# Mutating an antibody Fv against a MaoC-like domain-containing protein

Target, a MaoC-like domain-containing protein from Pseudomonadota (residues unprefixed): MTRAAELPPVAEQRMFTQAEFDRFGTLSGDRNPIHVDPAFAANTPFGATVAHGMLLFSALRALAARTWPGVALRQQDLMFPAPTYADEPVVLRLDPVAAEDGRSWRVTTRVVKPDGRLGVEGECVLVFPEER

Starting Fv (heavy chain H: and light chain L:, each numbered sequentially): VH: EVKLHQSGAELVNPGASVKISCKAPGYDINSAAIEWVKQRPGHGLEWIGEIFSRSDIKNYNEKFKDKATFTADTSSNTAYMQLSSLTSDDSAVYYCAKSLFLYWGQGTTVTVSS VL: DIELTQSPSSMYASLGERVTITCKASQDIFKFLNWFQQKPGKSPKTLIYHSSKLMDGVPSRFSGSGSGQDYSLIISSLEFEDMGIYYCLQTISLPFTFGGGTKLELK

This is the structural model for those sequences.
Amino acid sequence: MTRAAELPPVAEQRMFTQAEFDRFGTLSGDRNPIHVDPAFAANTPFGATVAHGMLLFSALRALAARTWPGVALRQQDLMFPAPTYADEPVVLRLDPVAAEDGRSWRVTTRVVKPDGRLGVEGECVLVFPEER
Amino acid sequence: EVKLHQSGAELVNPGASVKISCKAPGYDINSAAIEWVKQRPGHGLEWIGEIFSRSDIKNYNEKFKDKATFTADTSSNTAYMQLSSLTSDDSAVYYCAKSLFLYWGQGTTVTVSS
Amino acid sequence: DIELTQSPSSMYASLGERVTITCKASQDIFKFLNWFQQKPGKSPKTLIYHSSKLMDGVPSRFSGSGSGQDYSLIISSLEFEDMGIYYCLQTISLPFTFGGGTKLELK
Repeated sequence: MTRAAELPPVAEQRMFTQAEFDRFGTLSGDRNPIHVDPAFAANTPFGATVAHGMLLFSALRALAARTWPGVALRQQDLMFPAPTYADEPVVLRLDPVAAEDGRSWRVTTRVVKPDGRLGVEGECVLVFPEER
Repeated sequence: EVKLHQSGAELVNPGASVKISCKAPGYDINSAAIEWVKQRPGHGLEWIGEIFSRSDIKNYNEKFKDKATFTADTSSNTAYMQLSSLTSDDSAVYYCAKSLFLYWGQGTTVTVSS
Repeated sequence: DIELTQSPSSMYASLGERVTITCKASQDIFKFLNWFQQKPGKSPKTLIYHSSKLMDGVPSRFSGSGSGQDYSLIISSLEFEDMGIYYCLQTISLPFTFGGGTKLELK
């Protein structure tokens, strides 16, 4: 992407599965039963398994990489205000806020649930590659 | 039973500004974005934009980015929309909504005298 | 911008009649579509979200269906209190956009 005066917002529908929670648990070593054991999770206040926060972030990061090839991540702030459940449809959103300098943009990163609550609330600074 | 309460009707002169409030009693305005909507007869409903009050992040419909300004006061659990440089085209009912439009305010009628 | 086309723009129906209102999106919106009702002089009231999820307190005679680009709101047996204007709204991408509305009047 050459230097642009304006960056469009991006949205993508996503649904995370229990199989993905399990694979991420194995990959990351975080096998907390709240993520990988539906019977255990059914007896918690959540009522069902919830996604690892870092799994959700990895999906947002992948969306940025697919949308803007070559972009680098300089900063990221993350919160996980609400749980994201297996088989729950969500929207991944990347909403540009402001250009920081010639190649950097501040972008909000969110996972939005059908009821409007946020599975992820956060903000990053993306650095675009130099023109050739 | 979530209820959003908006400030009362406004009758204003052209060129003035107006600030509409939207309260969410018993409901944390940080839990989801507050959306703002304009409704005029013959023009349908238009999304003006949204504010995420925790992070103070705002997204505006391009059509309204020079007309509307969003703020929020988390201590009073209140969101605001200011409309500037009012013209007759700004006469409308304005709604706030929350949680991806699951809950709506009662509307605020703005009338700009011609 | 995603366009939503509602059909019909207005209709008359009898008490007890099954009513179907449609909303067609200009692209796949992955069920991120809400239905709301507005009565004259009143604020909108959301009936259905995410294509088929009924809001608490909404009568079971209301239902929603659809996926992709094609969505429907169904009233199984029309009641007098159901008169008003019905709108669809997509919630997947900015700017959020509304259908033109369907005015429902008693025959």

None of these binders has been made or tested, and all structures and binding effects are predictions.

## 1. Candidate L:F32W

Q: L:F32, in CDR-L1, rests against the target's P89, V90 and V91. What happens with tryptophan there?

A: Predicted affinity rises sharply, and this becomes the working design. L:W32 keeps those contacts, extends to K113 and P114, and hydrogen-bonds to Q13. The larger ring probably covers more of this patch, while its NH offers a donor that phenylalanine lacks.

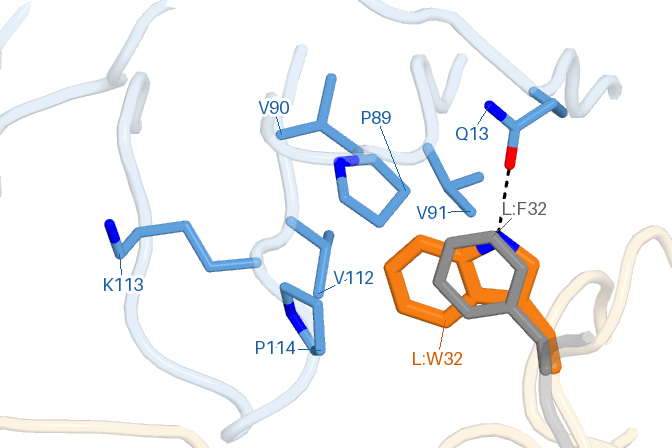
L:F32W near Q13, P89, V91 and P114, with the old side chain gray, the new one orange and target residues blue. These views use one predicted model apiece and draw its polar contacts as dashes; the text counts only contacts that most of the models share.

## 2. Candidate H:L100V

Q: In CDR-H3, H:L100 lies against V112 and G116. How does the shorter valine compare?

A: It ranks far worse and is dropped. H:V100 touches G116 but no longer V112, and the hydrogen bond from L:W32 to Q13 disappears. A side chain that branches right beside the backbone may suit this spot poorly.

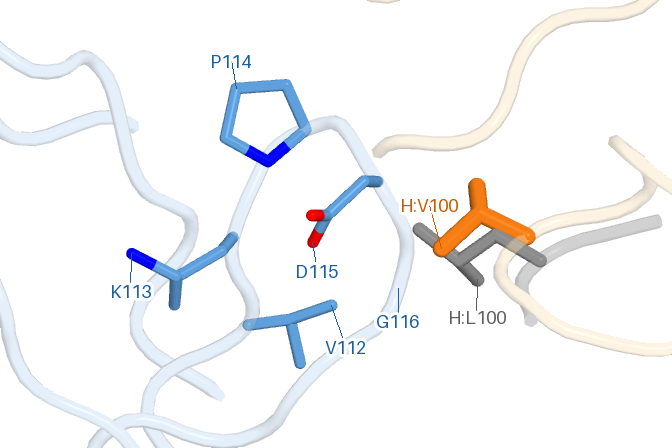
H:L100V beside V112 and the P114 to G116 stretch.

## 3. Candidate H:S55Q/H:S99T

Q: H:S55, in CDR-H2, hydrogen-bonds to E121, while H:S99, in CDR-H3, only grazes D115 and G116. What comes of enlarging both?

A: The pair is predicted to be very damaging, so both serines stay. H:Q55 loses the bond and merely brushes E121, G122 and E123, while H:T99 settles against G116. Glutamine may fit poorly or threonine may crowd the target loop, but their effects cannot be separated.

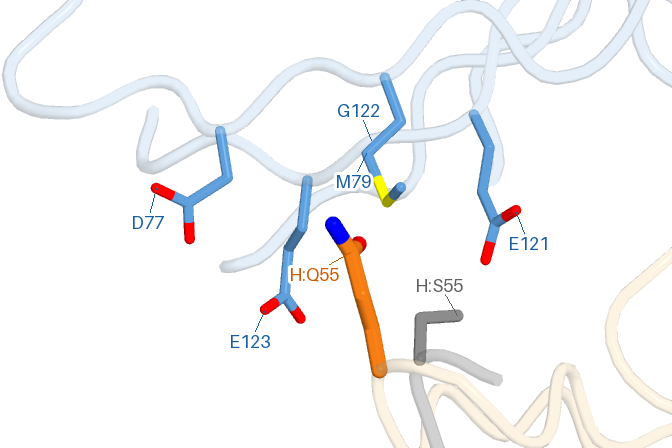
H:S55Q near E121, G122 and E123.

## 4. Candidate H:I57Q

Q: H:I57, in CDR-H2, leans on T108. How does a polar glutamine fare?

A: The candidate is more likely to bind, by the model, and becomes the working design. H:Q57 contacts R110 as well as T108. H:S55 now hydrogen-bonds to R110, and H:A32 meets G116, though H:E50 sits near the like-charged D95. A flexible amide plausibly suits these polar strand residues better than isoleucine does.

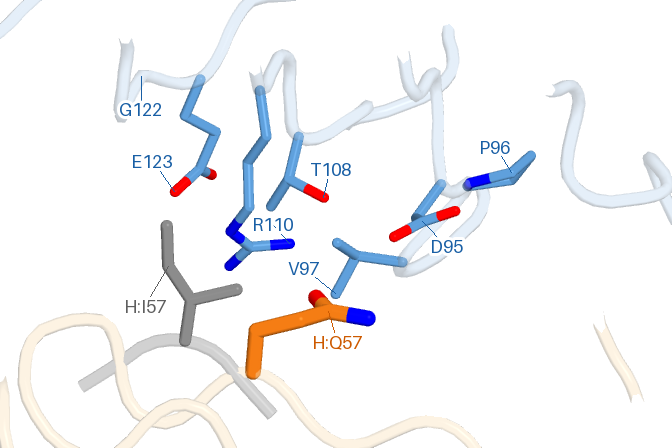
H:I57Q with D95, V97, T108 and R110.

## 5. Candidate H:L100N

Q: What if H:L100, the leucine against V112 and G116, becomes asparagine?

A: Predicted affinity holds steady, and leucine is kept. H:N100 trades those contacts for a hydrogen bond to the P114 backbone, and H:R54 gains contact with P81. Asparagine branches at the same point as leucine, so similar shape and the new bond may offset the lost nonpolar contact.

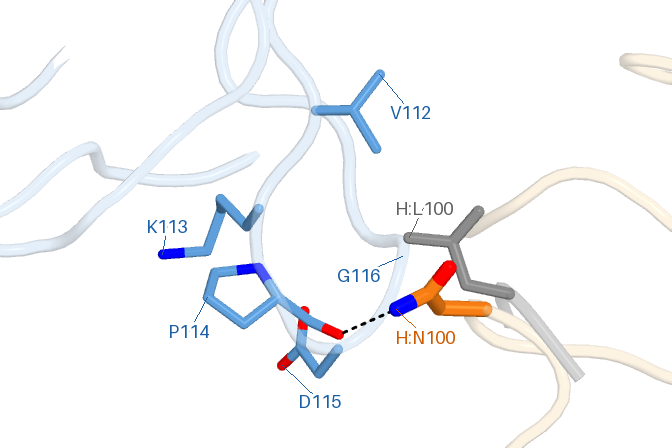
H:L100N near V112, P114 and G116.

## 6. Candidate H:L100F

Q: What does an aromatic ring do in place of H:L100, next to V112 and G116?

A: Predicted affinity falls steeply, and the working design stands. H:F100 touches the same residues as leucine, so the contacts do not explain the fall. Together with valine and asparagine, it suggests that size and shape matter more here than hydrophobicity.

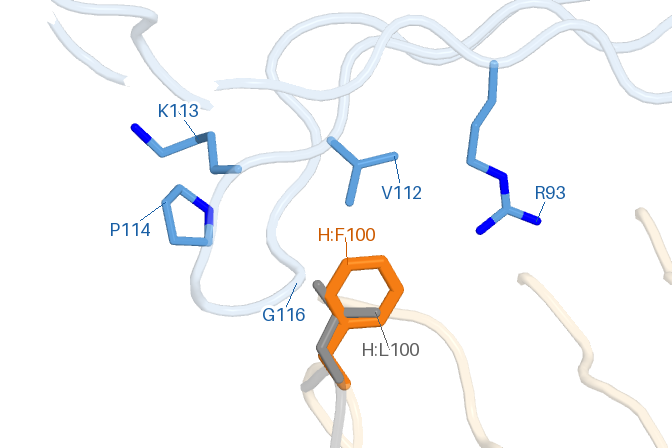
H:L100F with R93, V112 and G116.

## 7. Candidate H:S55G/L:L94I

Q: H:S55 hydrogen-bonds to R110, and L:L94, in CDR-L3, lies against P9 and R93. What do glycine and isoleucine do in their places?

A: The pair is predicted to be tolerated, but is not carried forward. H:G55 makes no lasting contact, and L:I94 keeps only P9. H:A32 also leaves G116, and L:I92 leaves V91. These contacts may contribute little, although the two mutations could mask each other.

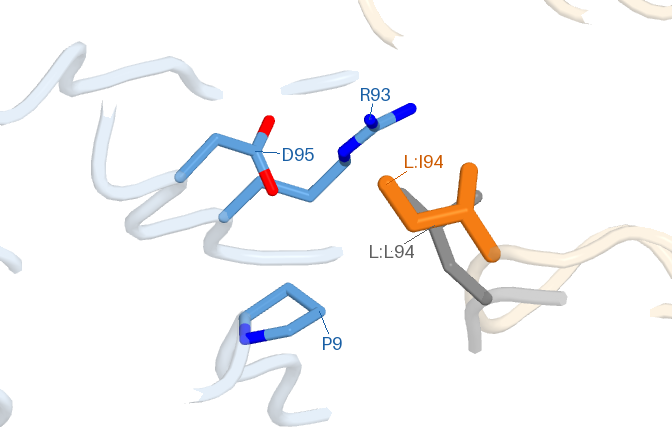
L:L94I near P9, R93 and D95.

## 8. Candidate H:S31G/H:L100F

Q: H:S31, in CDR-H1, skims G116, R117 and L118, while H:L100 meets V112 and G116. How does glycine at the first combine with phenylalanine at the second?

A: By the model, this candidate is less likely to bind, and it is set aside. H:G31 only brushes L118, H:F100 keeps leucine's partners, and H:A32 loses G116. The setback is smaller than with H:L100F alone, so glycine may soften it, though the contacts do not show how.

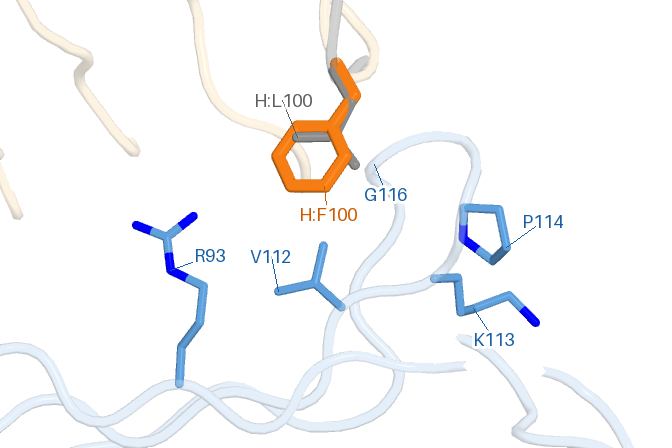
H:L100F, here in the paired candidate, beside V112 and G116.

## 9. Candidate H:S99R

Q: H:S99 has only glancing contact with D115 and G116. What does a long, positive side chain do there?

A: The ranking is about the same, so serine remains. H:R99 lies along D115 to R117, forming a salt bridge with D115 and a hydrogen bond to its backbone. L:Y49 also reaches D115. However, the arginine approaches the positive R117, and the H:A32 and L:I92 contacts go, which may cancel the gains.

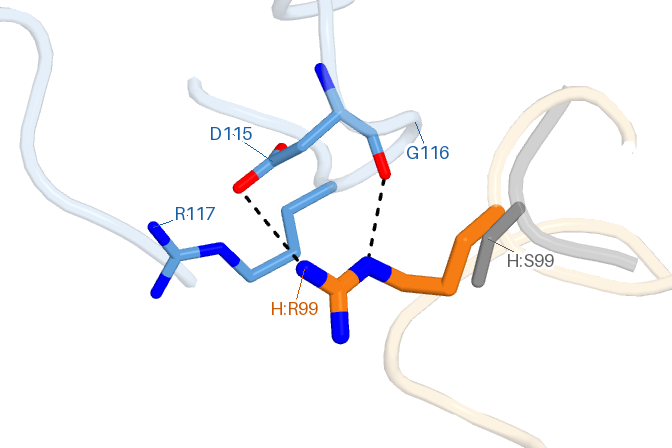
H:S99R with D115, G116 and R117.

## 10. Candidate H:E50W/H:Q57H

Q: H:E50, in CDR-H2, forms a salt bridge with R93 close to D95, and H:Q57 touches T108 and R110. What follows when both become aromatic?

A: The candidate ranks far worse and is discarded. The model cannot place it reliably on the target, so there are no new contacts to interpret. Replacing the salt bridge with a bulky ring is a plausible cause, but histidine may share the blame.

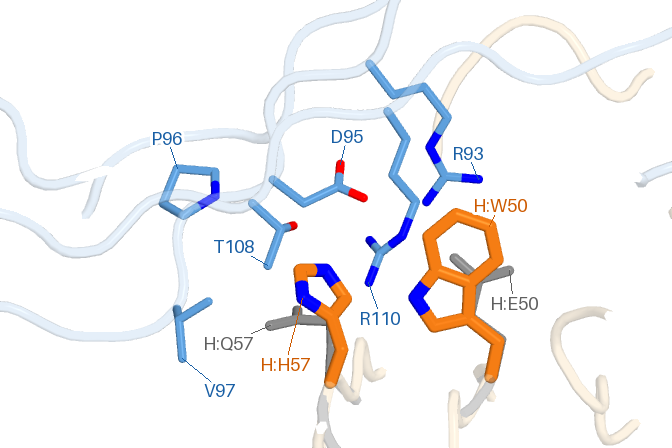
H:E50W/H:Q57H laid onto the working design's pose, near R93, D95, T108 and R110.

## 11. Candidate H:S55N

Q: How does asparagine compare with H:S55, the serine bonded to R110?

A: Predicted affinity is essentially unchanged, and the mutation is not kept. H:N55 only grazes R110 and E121, and H:A32 parts from G116. As the glycine candidate hints, the serine's hydrogen bond seems dispensable.

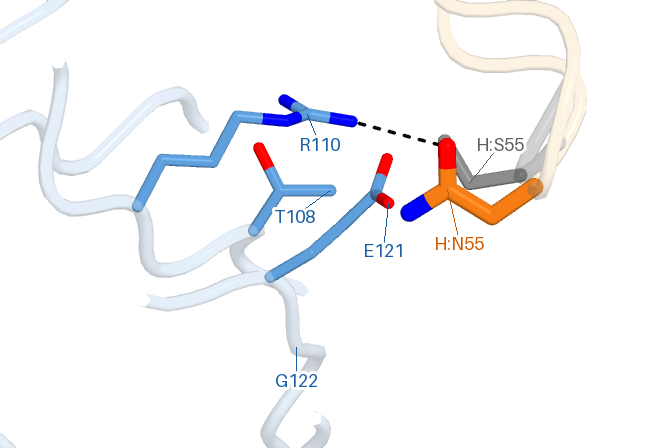
H:S55N near R110 and E121.

## 12. Candidate L:F30I

Q: L:F30, in CDR-L1, sits against Q13. What is the effect of exchanging its ring for isoleucine?

A: The change is predicted to be damaging, so phenylalanine stays. L:I30 still touches Q13, and L:Y49 gains D115. But L:W32 loses P89, L:L94 loses R93, and H:A32 loses G116. The ring may help seat the light chain, including the nearby tryptophan.

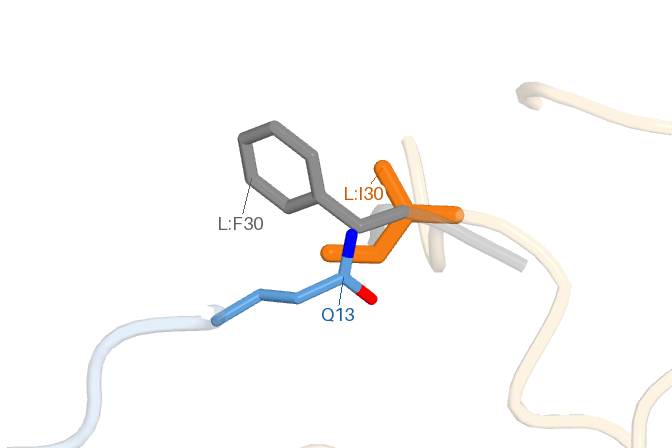
L:F30I beside Q13.

## 13. Candidate L:S93L

Q: L:S93, in CDR-L3, just brushes A11. What happens with leucine?

A: The candidate is about as likely to bind, by the model, and the working design is unchanged. L:L93 meets P9 and V10, and H:R54 reaches P81, but H:S55 and H:Q57 both lose R110. Gains in one region seem to be balanced by losses in another.

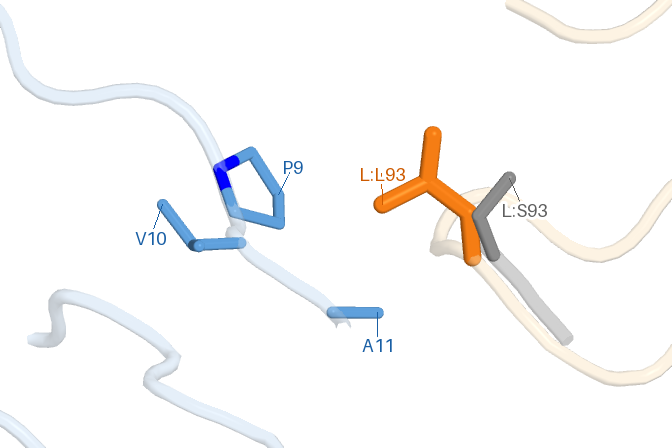
L:S93L with P9, V10 and A11.

## 14. Candidate H:S55L/L:I92L

Q: H:S55 bonds to R110, and L:I92, in CDR-L3, rests on V91. What if both become leucine?

A: Predicted affinity rises, and both mutations enter the working design. H:L55 gives up the bond and nestles against T108, E121 and G122, while H:F52 gains R93. L:L92 only skims A11, Q13 and V91. Closer packing by H:L55 is a tempting explanation, but neither mutation is tried alone, so the credit belongs to the pair.

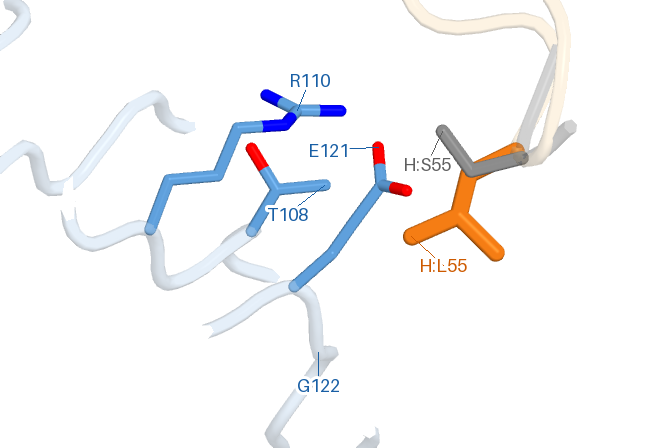
H:S55L among T108, R110, E121 and G122.

## 15. Candidate H:E50K/H:S99N

Q: H:E50 pairs with R93 near D95, and H:S99 lightly touches D115 and G116. How do lysine and asparagine fare in their places?

A: This candidate is far less likely to bind, by the model, and is not kept. No dependable bound arrangement emerges. Lysine would put a positive charge opposite R93, a likely source of trouble, though asparagine's share is unknown.

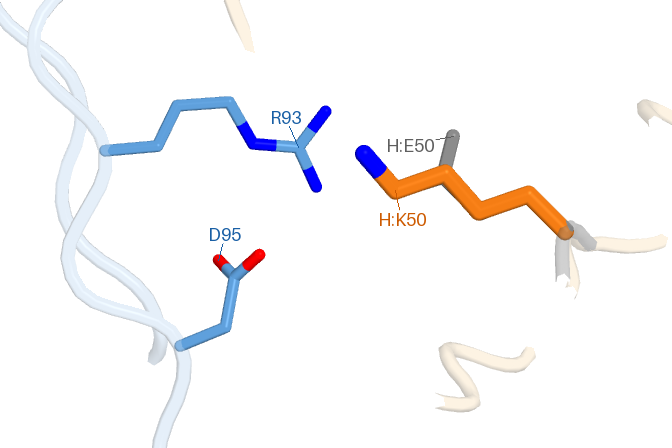
H:E50K laid onto the working design's pose, with R93 and D95.

## The final design

The best design is candidate 14, carrying H:S55L/H:I57Q/L:F32W/L:I92L. It ranks far better than the start, and its interface is predicted with confidence.

Final sequence: VH: EVKLHQSGAELVNPGASVKISCKAPGYDINSAAIEWVKQRPGHGLEWIGEIFSRLDQKNYNEKFKDKATFTADTSSNTAYMQLSSLTSDDSAVYYCAKSLFLYWGQGTTVTVSS VL: DIELTQSPSSMYASLGERVTITCKASQDIFKWLNWFQQKPGKSPKTLIYHSSKLMDGVPSRFSGSGSGQDYSLIISSLEFEDMGIYYCLQTLSLPFTFGGGTKLELK

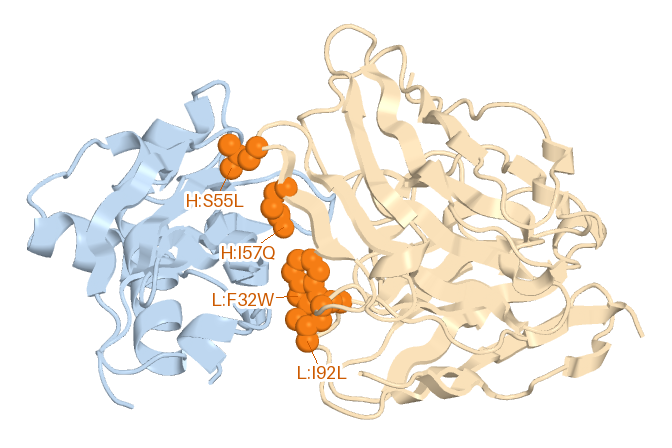
The final complex, with the target pale blue, the binder pale orange and side chains that differ from the start as orange spheres.

## What this target wants from a binder

On the light chain, the predictions favor aromatic side chains. Tryptophan at L:32 gives the largest gain, spanning P89 to V91, K113 and P114 while bonding to Q13. Phenylalanine is preferred to isoleucine at L:30. L:Y49 and L:H50 also meet P114, though neither is varied.

In CDR-H2, they favor glutamine over isoleucine at H:57, which finally lies against D95 and T108. Leucine at H:55 is favored in combination with L:L92. H:E50 appears worth keeping opposite R93, although both of its replacements come with a second mutation. The unvaried H:F52 covers R93, R110 and L118, H:R54 forms a salt bridge with E121, and H:N59 hydrogen-bonds to D95.

In CDR-H3, the model prefers leucine or the similarly shaped asparagine at H:100, facing the V112 to G116 stretch.

The predictions argue against valine or phenylalanine at H:100 and, less certainly, against a bulky or positive residue at H:50 and the H:S55Q/H:S99T pair. Added contacts alone, as with H:S99R or L:S93L, need not raise predicted affinity.